Target, a 3D domain-containing protein from the Parcubacteria group: MHDTALVAKTPLDEGRRRMTVHLTAYSSTFDQTDDTPLITAAGTRVRDGIVAANFLPLYTRIKIPELFGEKVFVVEDRMAKRFQDRVDLWFPDRASAKKFGIKTAEIVVL

Starting design, a 76-residue minibinder: MRKLTERMKREIERDFRELMKDVMKDGFGEDDKEFVLHDANRDAYKRNRIDDDDDEFEEELEKFLEELYEKMMKEQ

Predicted structure:
């Protein structure tokens, strides 16, 4: 019994919860000599593999198989309160974040 | 305070113009508007240490950035 579309998108427990979300990108800059943008809501420093999201508990692990294969991301940051259905990926520079752009993709909650 | 002051507006505009210039170097597509508004919004939030639960500030900031974007696009 594992049809994910049956009851209000009931997740399958036979592996992992899946959901389609909007993915956006952000970066942090050092040109302001203020490192406040480098500190996440979890109190950690930004780094490759973190994401911001409001609808997942901090430290939730996810994958984005279509785009990043088996790479594991960790929810360590929050975003503006109005965004309750997005995942925001951190990139080390603006060029990388712009290249990623905005996408819709399935995430797998681990 | 948590109000969008004139000083904050000047600093945000300066930074936003640099962001736009940087992004436009590689061409400007349909999705780049949302990207630059999102990036500028987040940077302003973090730099000014605004609480995430200040809905009035968030709305004011979003409106200001939208207006600034439209102004800059007209300058093209």
């Amino acid at each position: 019994m594992h049809d994910t579309a049956l009851v209000a998108k009931t997740p399958l427990d036979e592996g992992r919860r899946r959901m389609t979300v909007h993915l956006t990108a952000y970066s942090s800059t050092f040109d302001q000599t203020d490192d406040t943008p480098l500190i996440t809501a979890a109190g950690t420093r930004v780094r490759d593999g973190i994401v911001a999201a409001n609808f997942l508990p901090l430290y939730t692990r996810i994958k984005i198989p279509e785009l990043f294969g088996e790479k594991v991301f960790v929810v360590e940051d929050r975003m503006a309160k109005r965004f309750q259905d997005r995942v925001d990926l951190w990139f080390p520079d603006r060029a990388s974040a712009k290249k990623f752009g905005i996408k819709t993709a399935e995430i797998v909650v681990l | 305070m948590r109000k969008l002051t004139e000083r904050m507006k000047r600093e945000i505009e300066r930074d936003f113009r640099e962001l736009m210039k940087d992004v436009m170097k590689d061409g400007f597509g349909e999705d780049d508007k949302e990207f630059v508004l999102h990036d500028a919004n987040r940077d302003a939030y973090k730099r000014n240490r605004i609480d995430d639960d200040d809905d009035e500030f968030e709305e004011e900031l979003e409106k200001f950035l939208e207006e600034l974007y439209e102004k800059m696009m007209k300058e093209q």

The site spans a target helix carrying Arg94, Ala97 and Lys98, strands carrying Tyr26 and Asp88, and several loops, including the stretch from Asp77 to Phe83. The binder's first helix rests against target Arg94 and Lys98. Its second runs across the site, placing Phe35 on target Ala97 and Lys98, His38 at target Asp88, and Arg42 and Lys46 at target Asp77. Its third offers Glu58 and Glu62 to target Arg82.

Every structure and outcome here comes from computational prediction, not measurement. Each candidate is built on, and compared with, the best design so far, called the parent. Substitutions are always in the binder, and target residues are identified as such.

The first candidate combines Arg42 to Ile, Lys46 to Arg and Asp52 to Glu. Predicted affinity is essentially unchanged, so the parent stays. Ile42 gives up a salt bridge to target Asp77 and a hydrogen bond to the target Arg78 backbone, but touches target Met79 as well as Tyr26. Arg46 still pairs with target Asp77, and Glu52 remains peripheral. New hydrophobic contact may offset the lost polar bonds.

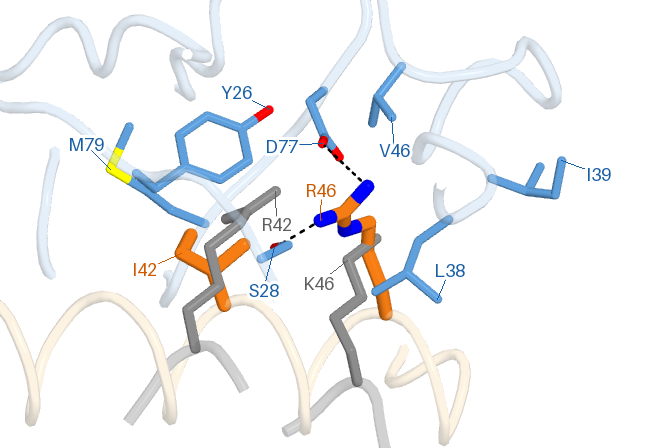
Arg42 to Ile and Lys46 to Arg near target Tyr26, Asp77 and Met79, with old side chains gray, new ones orange and target residues blue. These views use one predicted model apiece and draw its polar contacts as dashes; the discussion ignores those that don't recur across predictions.

With Asp22 to Asn, Val23 to Ala and Arg42 to Pro, the predicted effect is negative. The binder can no longer be placed reliably, so its new contacts are unknown. Proline lacks the backbone NH that a helix needs, making it a plausible culprit in the middle of the second helix, though shrinking Val23 against target Lys98 could also matter.

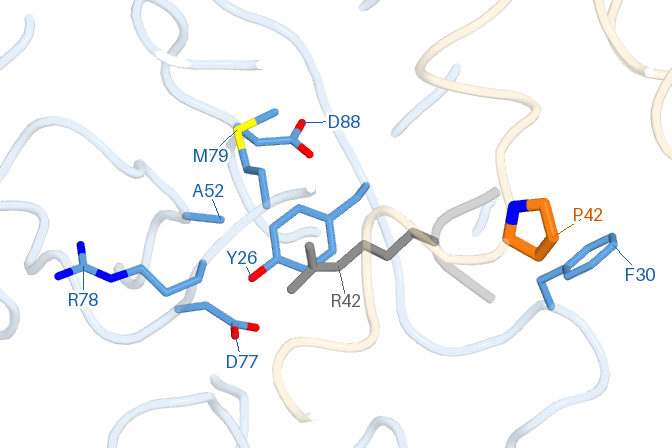
Arg42 to Pro, shown with target Tyr26, Asp77, Arg78 and Met79.

Next come Arg47 to Ala, Glu58 to Asp and Glu62 to Gln, which leave the modelled interface about as good as before. Arg47 only grazes target Asp34, so alanine has little to lose. Asp58 preserves the salt bridge to target Arg82, while Gln62 replaces its own with a hydrogen bond. One acidic partner may be enough for that arginine. The parent is retained.

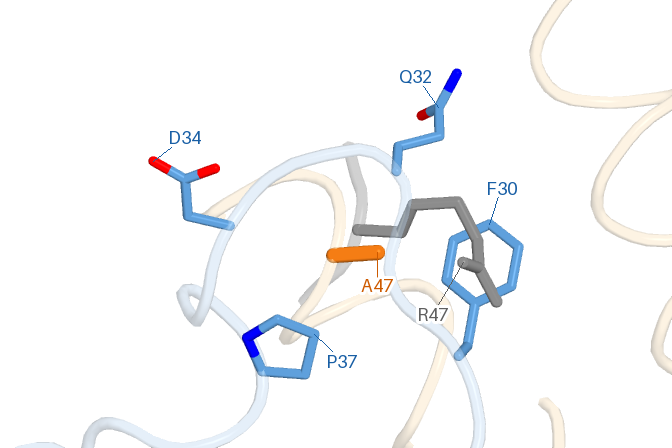
Arg47 to Ala beside target Phe30, Asp34 and Pro37.

Arg42 to Met, Asp52 to Pro and Glu58 to Asp together have a positive predicted effect, and all three enter the new parent. Met42 trades arginine's polar bonds for contact with target Tyr26 and Met79, surfaces suited to a flexible nonpolar chain. Pro52, in a loop where proline is easier to accommodate, lies against target Arg78 and makes a backbone hydrogen bond with target Lys81. Asp58 stays paired with target Arg82. The credit cannot be divided among them.

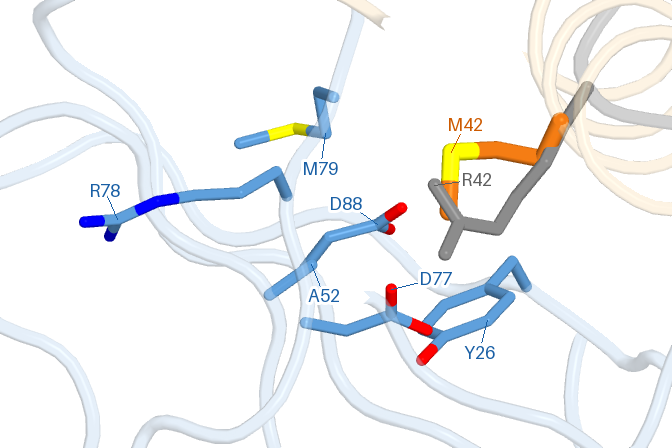
Arg42 to Met among target Tyr26, Asp77, Arg78 and Met79.

When His38 to Tyr is tried alone, predicted affinity is lower. Histidine hydrogen-bonds to target Asp88 and touches target Met79. Tyrosine loses both and settles against target Thr24, Phe83 and Arg86 instead. The larger ring probably cannot fit where the bond to the aspartate forms, and its new contacts do not compensate.

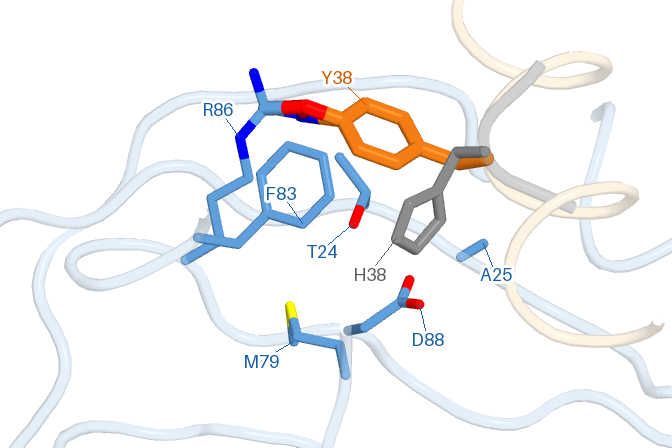
His38 to Tyr with target Thr24, Met79, Phe83, Arg86 and Asp88.

The modelled interface deteriorates with Asp32 to Val, Asp55 to Pro and Glu62 to Ile. Each removes a salt bridge, to target Lys98, Lys81 and Arg82 respectively, and only Ile62 keeps substantial contact. Pro52 also slips off target Arg78. Stripping three acids from around these basic residues is a likely cause, although proline may also disturb the third helix.

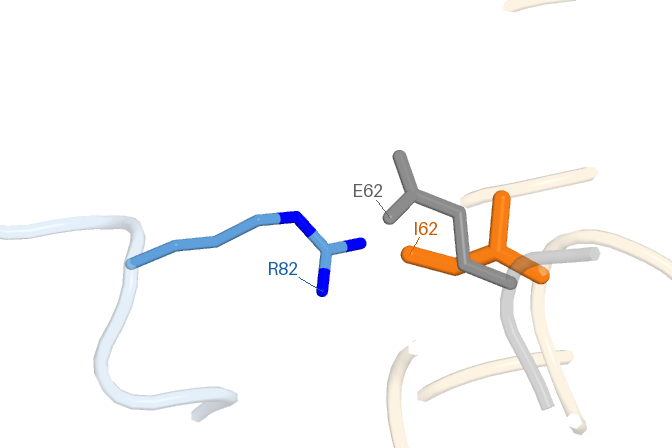
Glu62 to Ile next to target Arg82.

Arg47 to Lys makes no appreciable difference to predicted affinity, and the parent stands. In this parent, arginine touches target Pro37 and forms a salt bridge with target Asp34, whereas lysine merely brushes target Phe30. Those contacts appear dispensable, consistent with the earlier tolerance of alanine here.

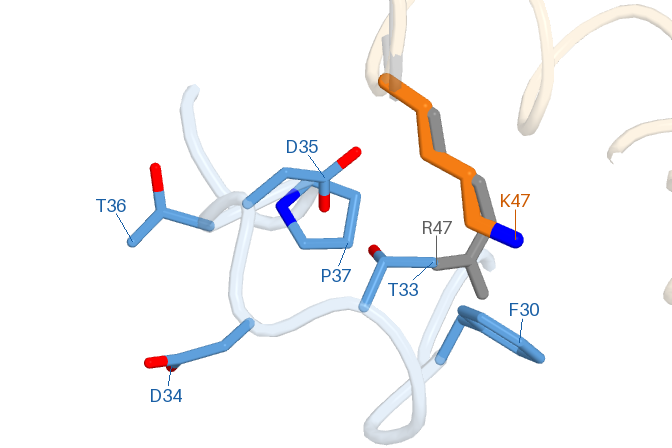
Arg47 to Lys near target Phe30, Asp34 and Pro37.

For Glu18 to His, the predicted effect is neutral, and the substitution is not kept. Glutamate in the first helix hardly reaches target Arg94, and histidine makes only glancing contact with that residue and target Asp31. Little is gained or lost.

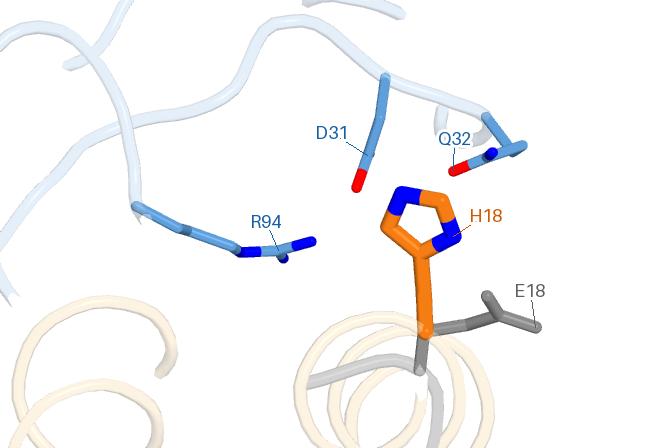
Glu18 to His beside target Asp31, Gln32 and Arg94.

Tyr45 to Arg gives much higher predicted affinity, and this candidate becomes the parent. Tyrosine rests on target Ala80, while arginine only skims target Met79 and Ala80, so the local contacts do not explain the gain. Elsewhere, Phe35 picks up target Arg94 and Lys46 packs against target Leu38 and Ile39, while Glu34 leaves target Ile102. The second helix may be seated differently.

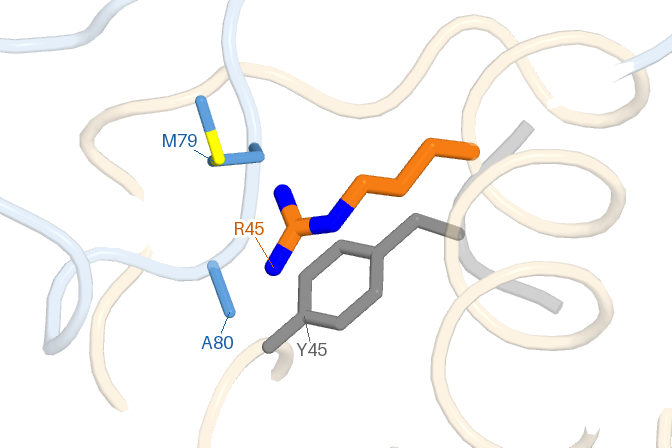
Tyr45 to Arg beside target Met79 and Ala80.

The following candidate carries Leu19 to Phe, Arg45 to Thr and Arg47 to Lys, and its predicted effect is strongly negative. Phe19 still lies on target Arg94, but Asp22 and Phe35 lose their hold on that residue. Thr45 makes no lasting contact. Lys47 gains bonds to target Thr29 and Asp31 without rescuing the design. Since lysine was tolerated earlier, suspicion falls on the other two substitutions.

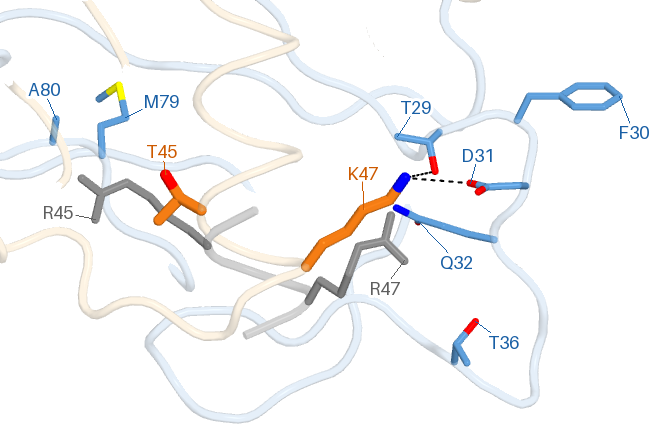
Arg45 to Thr and Arg47 to Lys, with target Thr29, Asp31, Met79 and Ala80.

With Glu18 to Gln, Asp39 to Thr and Arg45 to Trp, the modelled interface deteriorates sharply. Position 18 is out of contact before and after. Thr39 forfeits aspartate's hydrogen bonds to target Ser27, and although Trp45 reaches target Ala80, Lys46 loses packing against target Leu38 and Asp77. Both the missing bonds and the loss of Arg45 could contribute.

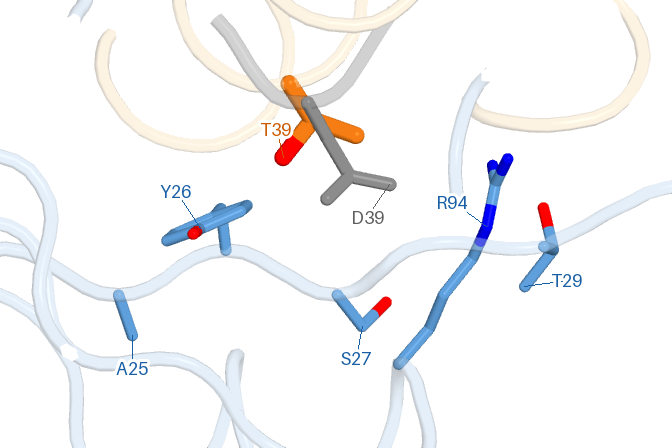
Asp39 to Thr near target Tyr26, Ser27 and Arg94.

Predicted affinity is far lower for Asp32 to Gln, Arg45 to Tyr and Lys46 to Phe, and no dependable binding arrangement emerges. Tyr45 reverses a beneficial substitution, while the other two remove the charges that pair with target Lys98 and Asp77. Lysine seems well matched to position 46, where its carbon chain lies along target Leu38, Ile39 and Val46 and its tip meets the acid. Phenylalanine cannot do both jobs.

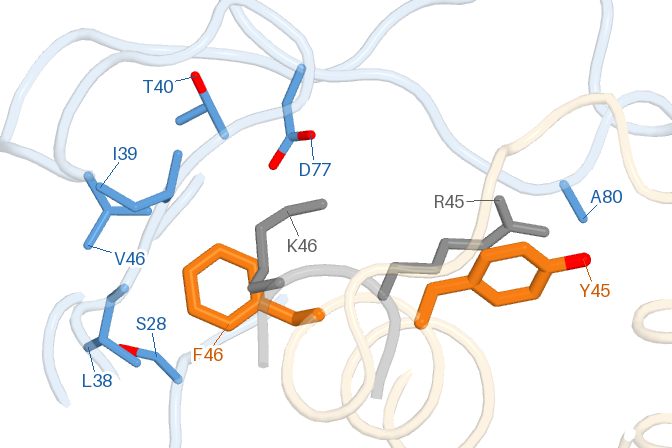
Arg45 to Tyr and Lys46 to Phe, with target Leu38, Ile39, Asp77 and Ala80.

Asp32 to Glu, Asp39 to Arg and Asp55 to Gln have a large negative predicted effect, leaving the binder's position uncertain. Glu32 conserves its charge, but Gln55 cannot form the parent's salt bridge to target Lys81. Arg39 replaces the partner of target Ser27 with a long cation near target Arg94, where repulsion is possible.

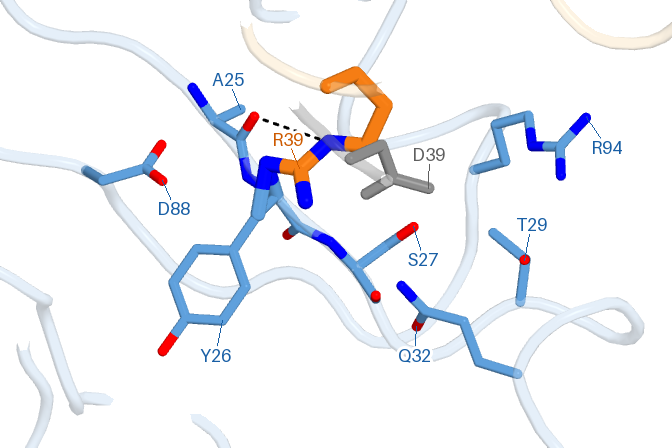
Asp39 to Arg among target Tyr26, Ser27, Asp88 and Arg94.

On its own, Arg45 to Phe lowers predicted affinity. The ring packs against target Ala80, much as the original tyrosine does, while Phe35 loses target Arg94 and Asp39 loses a hydrogen bond to target Ser27. Closer contact at position 45 apparently comes at a cost elsewhere on the helix.

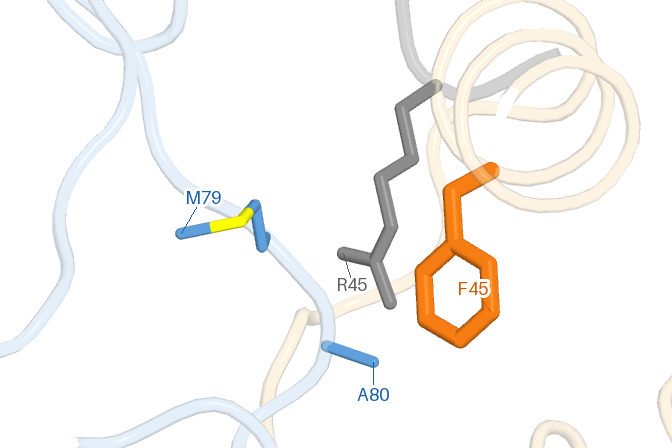
Arg45 to Phe beside target Met79 and Ala80.

Another candidate joins Met24 to Phe, Asp39 to Tyr and Arg45 to Phe. The modelled interface improves, and all three are carried forward. Tyr39 keeps a hydrogen bond to target Ser27 and adds packing against target Tyr26, Ser27, Arg94 and Ala97. Phe45 again sits on target Ala80, and Glu18 gains a salt bridge to target Arg94. Because Phe45 alone is unfavorable, the other two substitutions must outweigh or alter its effect. Tyr39 is the likelier source, since position 24 stays off the target, but the two are not tested separately.

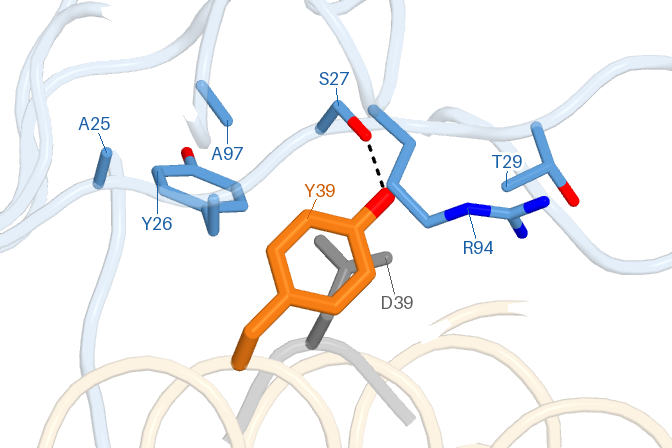
Asp39 to Tyr among target Tyr26, Ser27, Arg94 and Ala97.

Asp43 to Leu leaves predicted affinity about level and is not adopted. Aspartate sits just at the reach of target Ser27 and Thr29, and leucine makes firmer contact with the threonine. A nonpolar group seems to earn little against this polar loop.

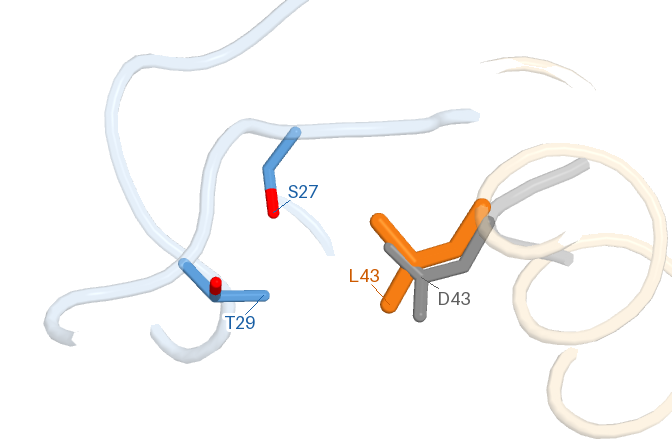
Asp43 to Leu next to target Ser27 and Thr29.

For Glu11 to Asp, Phe45 to Tyr and Arg47 to Gln, the predicted effect is negative. Position 11 remains away from the target, Tyr45 keeps the contact with target Ala80, and Gln47 keeps the hydrogen bond to target Thr29. These nearly unchanged contacts offer no explanation for the decline.

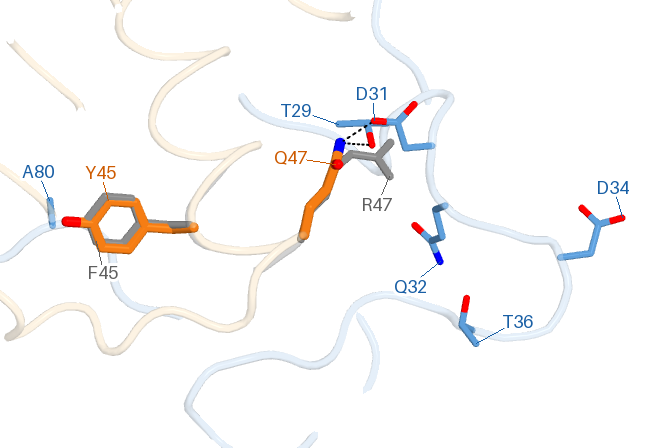
Phe45 to Tyr and Arg47 to Gln, with target Thr29, Asp31 and Ala80.

The best design overall is therefore the parent carrying Phe24, Tyr39, Met42, Phe45, Pro52 and Asp58. Its interface is modelled with confidence, and its predicted affinity is much higher than that of the starting design.

Final design: MRKLTERMKREIERDFRELMKDVFKDGFGEDDKEFVLHYANMDAFKRNRIDPDDDEFDEELEKFLEELYEKMMKEQ

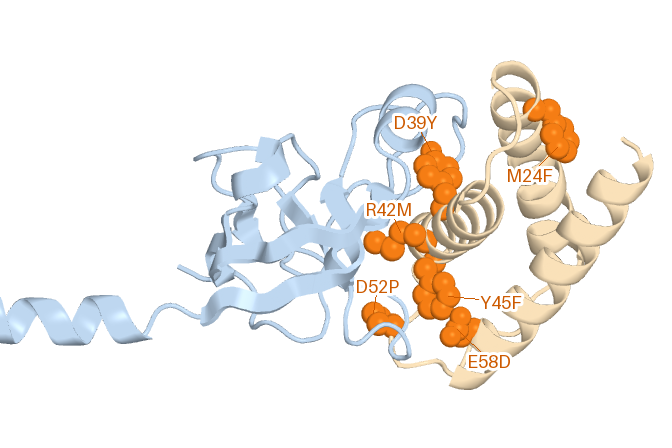
The final complex, with the target pale blue, the binder pale orange and side chains that differ from the start as orange spheres.

Against this target, the predictions favor a second helix that combines packing with well-placed polar groups. Phe35 covers target Ala97, Lys98, Gly101 and Ile102. Position 38 favors histidine, bonded to target Asp88, over tyrosine. Position 39 appears to suit an aromatic ring that can also hydrogen-bond to target Ser27, position 42 a nonpolar chain against target Tyr26 and Met79, and position 46 a long cation for target Asp77. Around this core, the favored design has a loop proline against target Arg78 and acids at 18, 22, 55 and 58 facing target Arg94, Lys81 and Arg82.

Position 45 needs judging in context: arginine beats both tyrosine and phenylalanine in single substitutions, yet the best design carries phenylalanine. Positions 18, 43 and 47 tolerate the single substitutions tried. The predictions discourage proline within the contacting helices, threonine or arginine at 39, phenylalanine at 46 and removing several interface acids at once, though each of these warnings rests on candidates with multiple substitutions.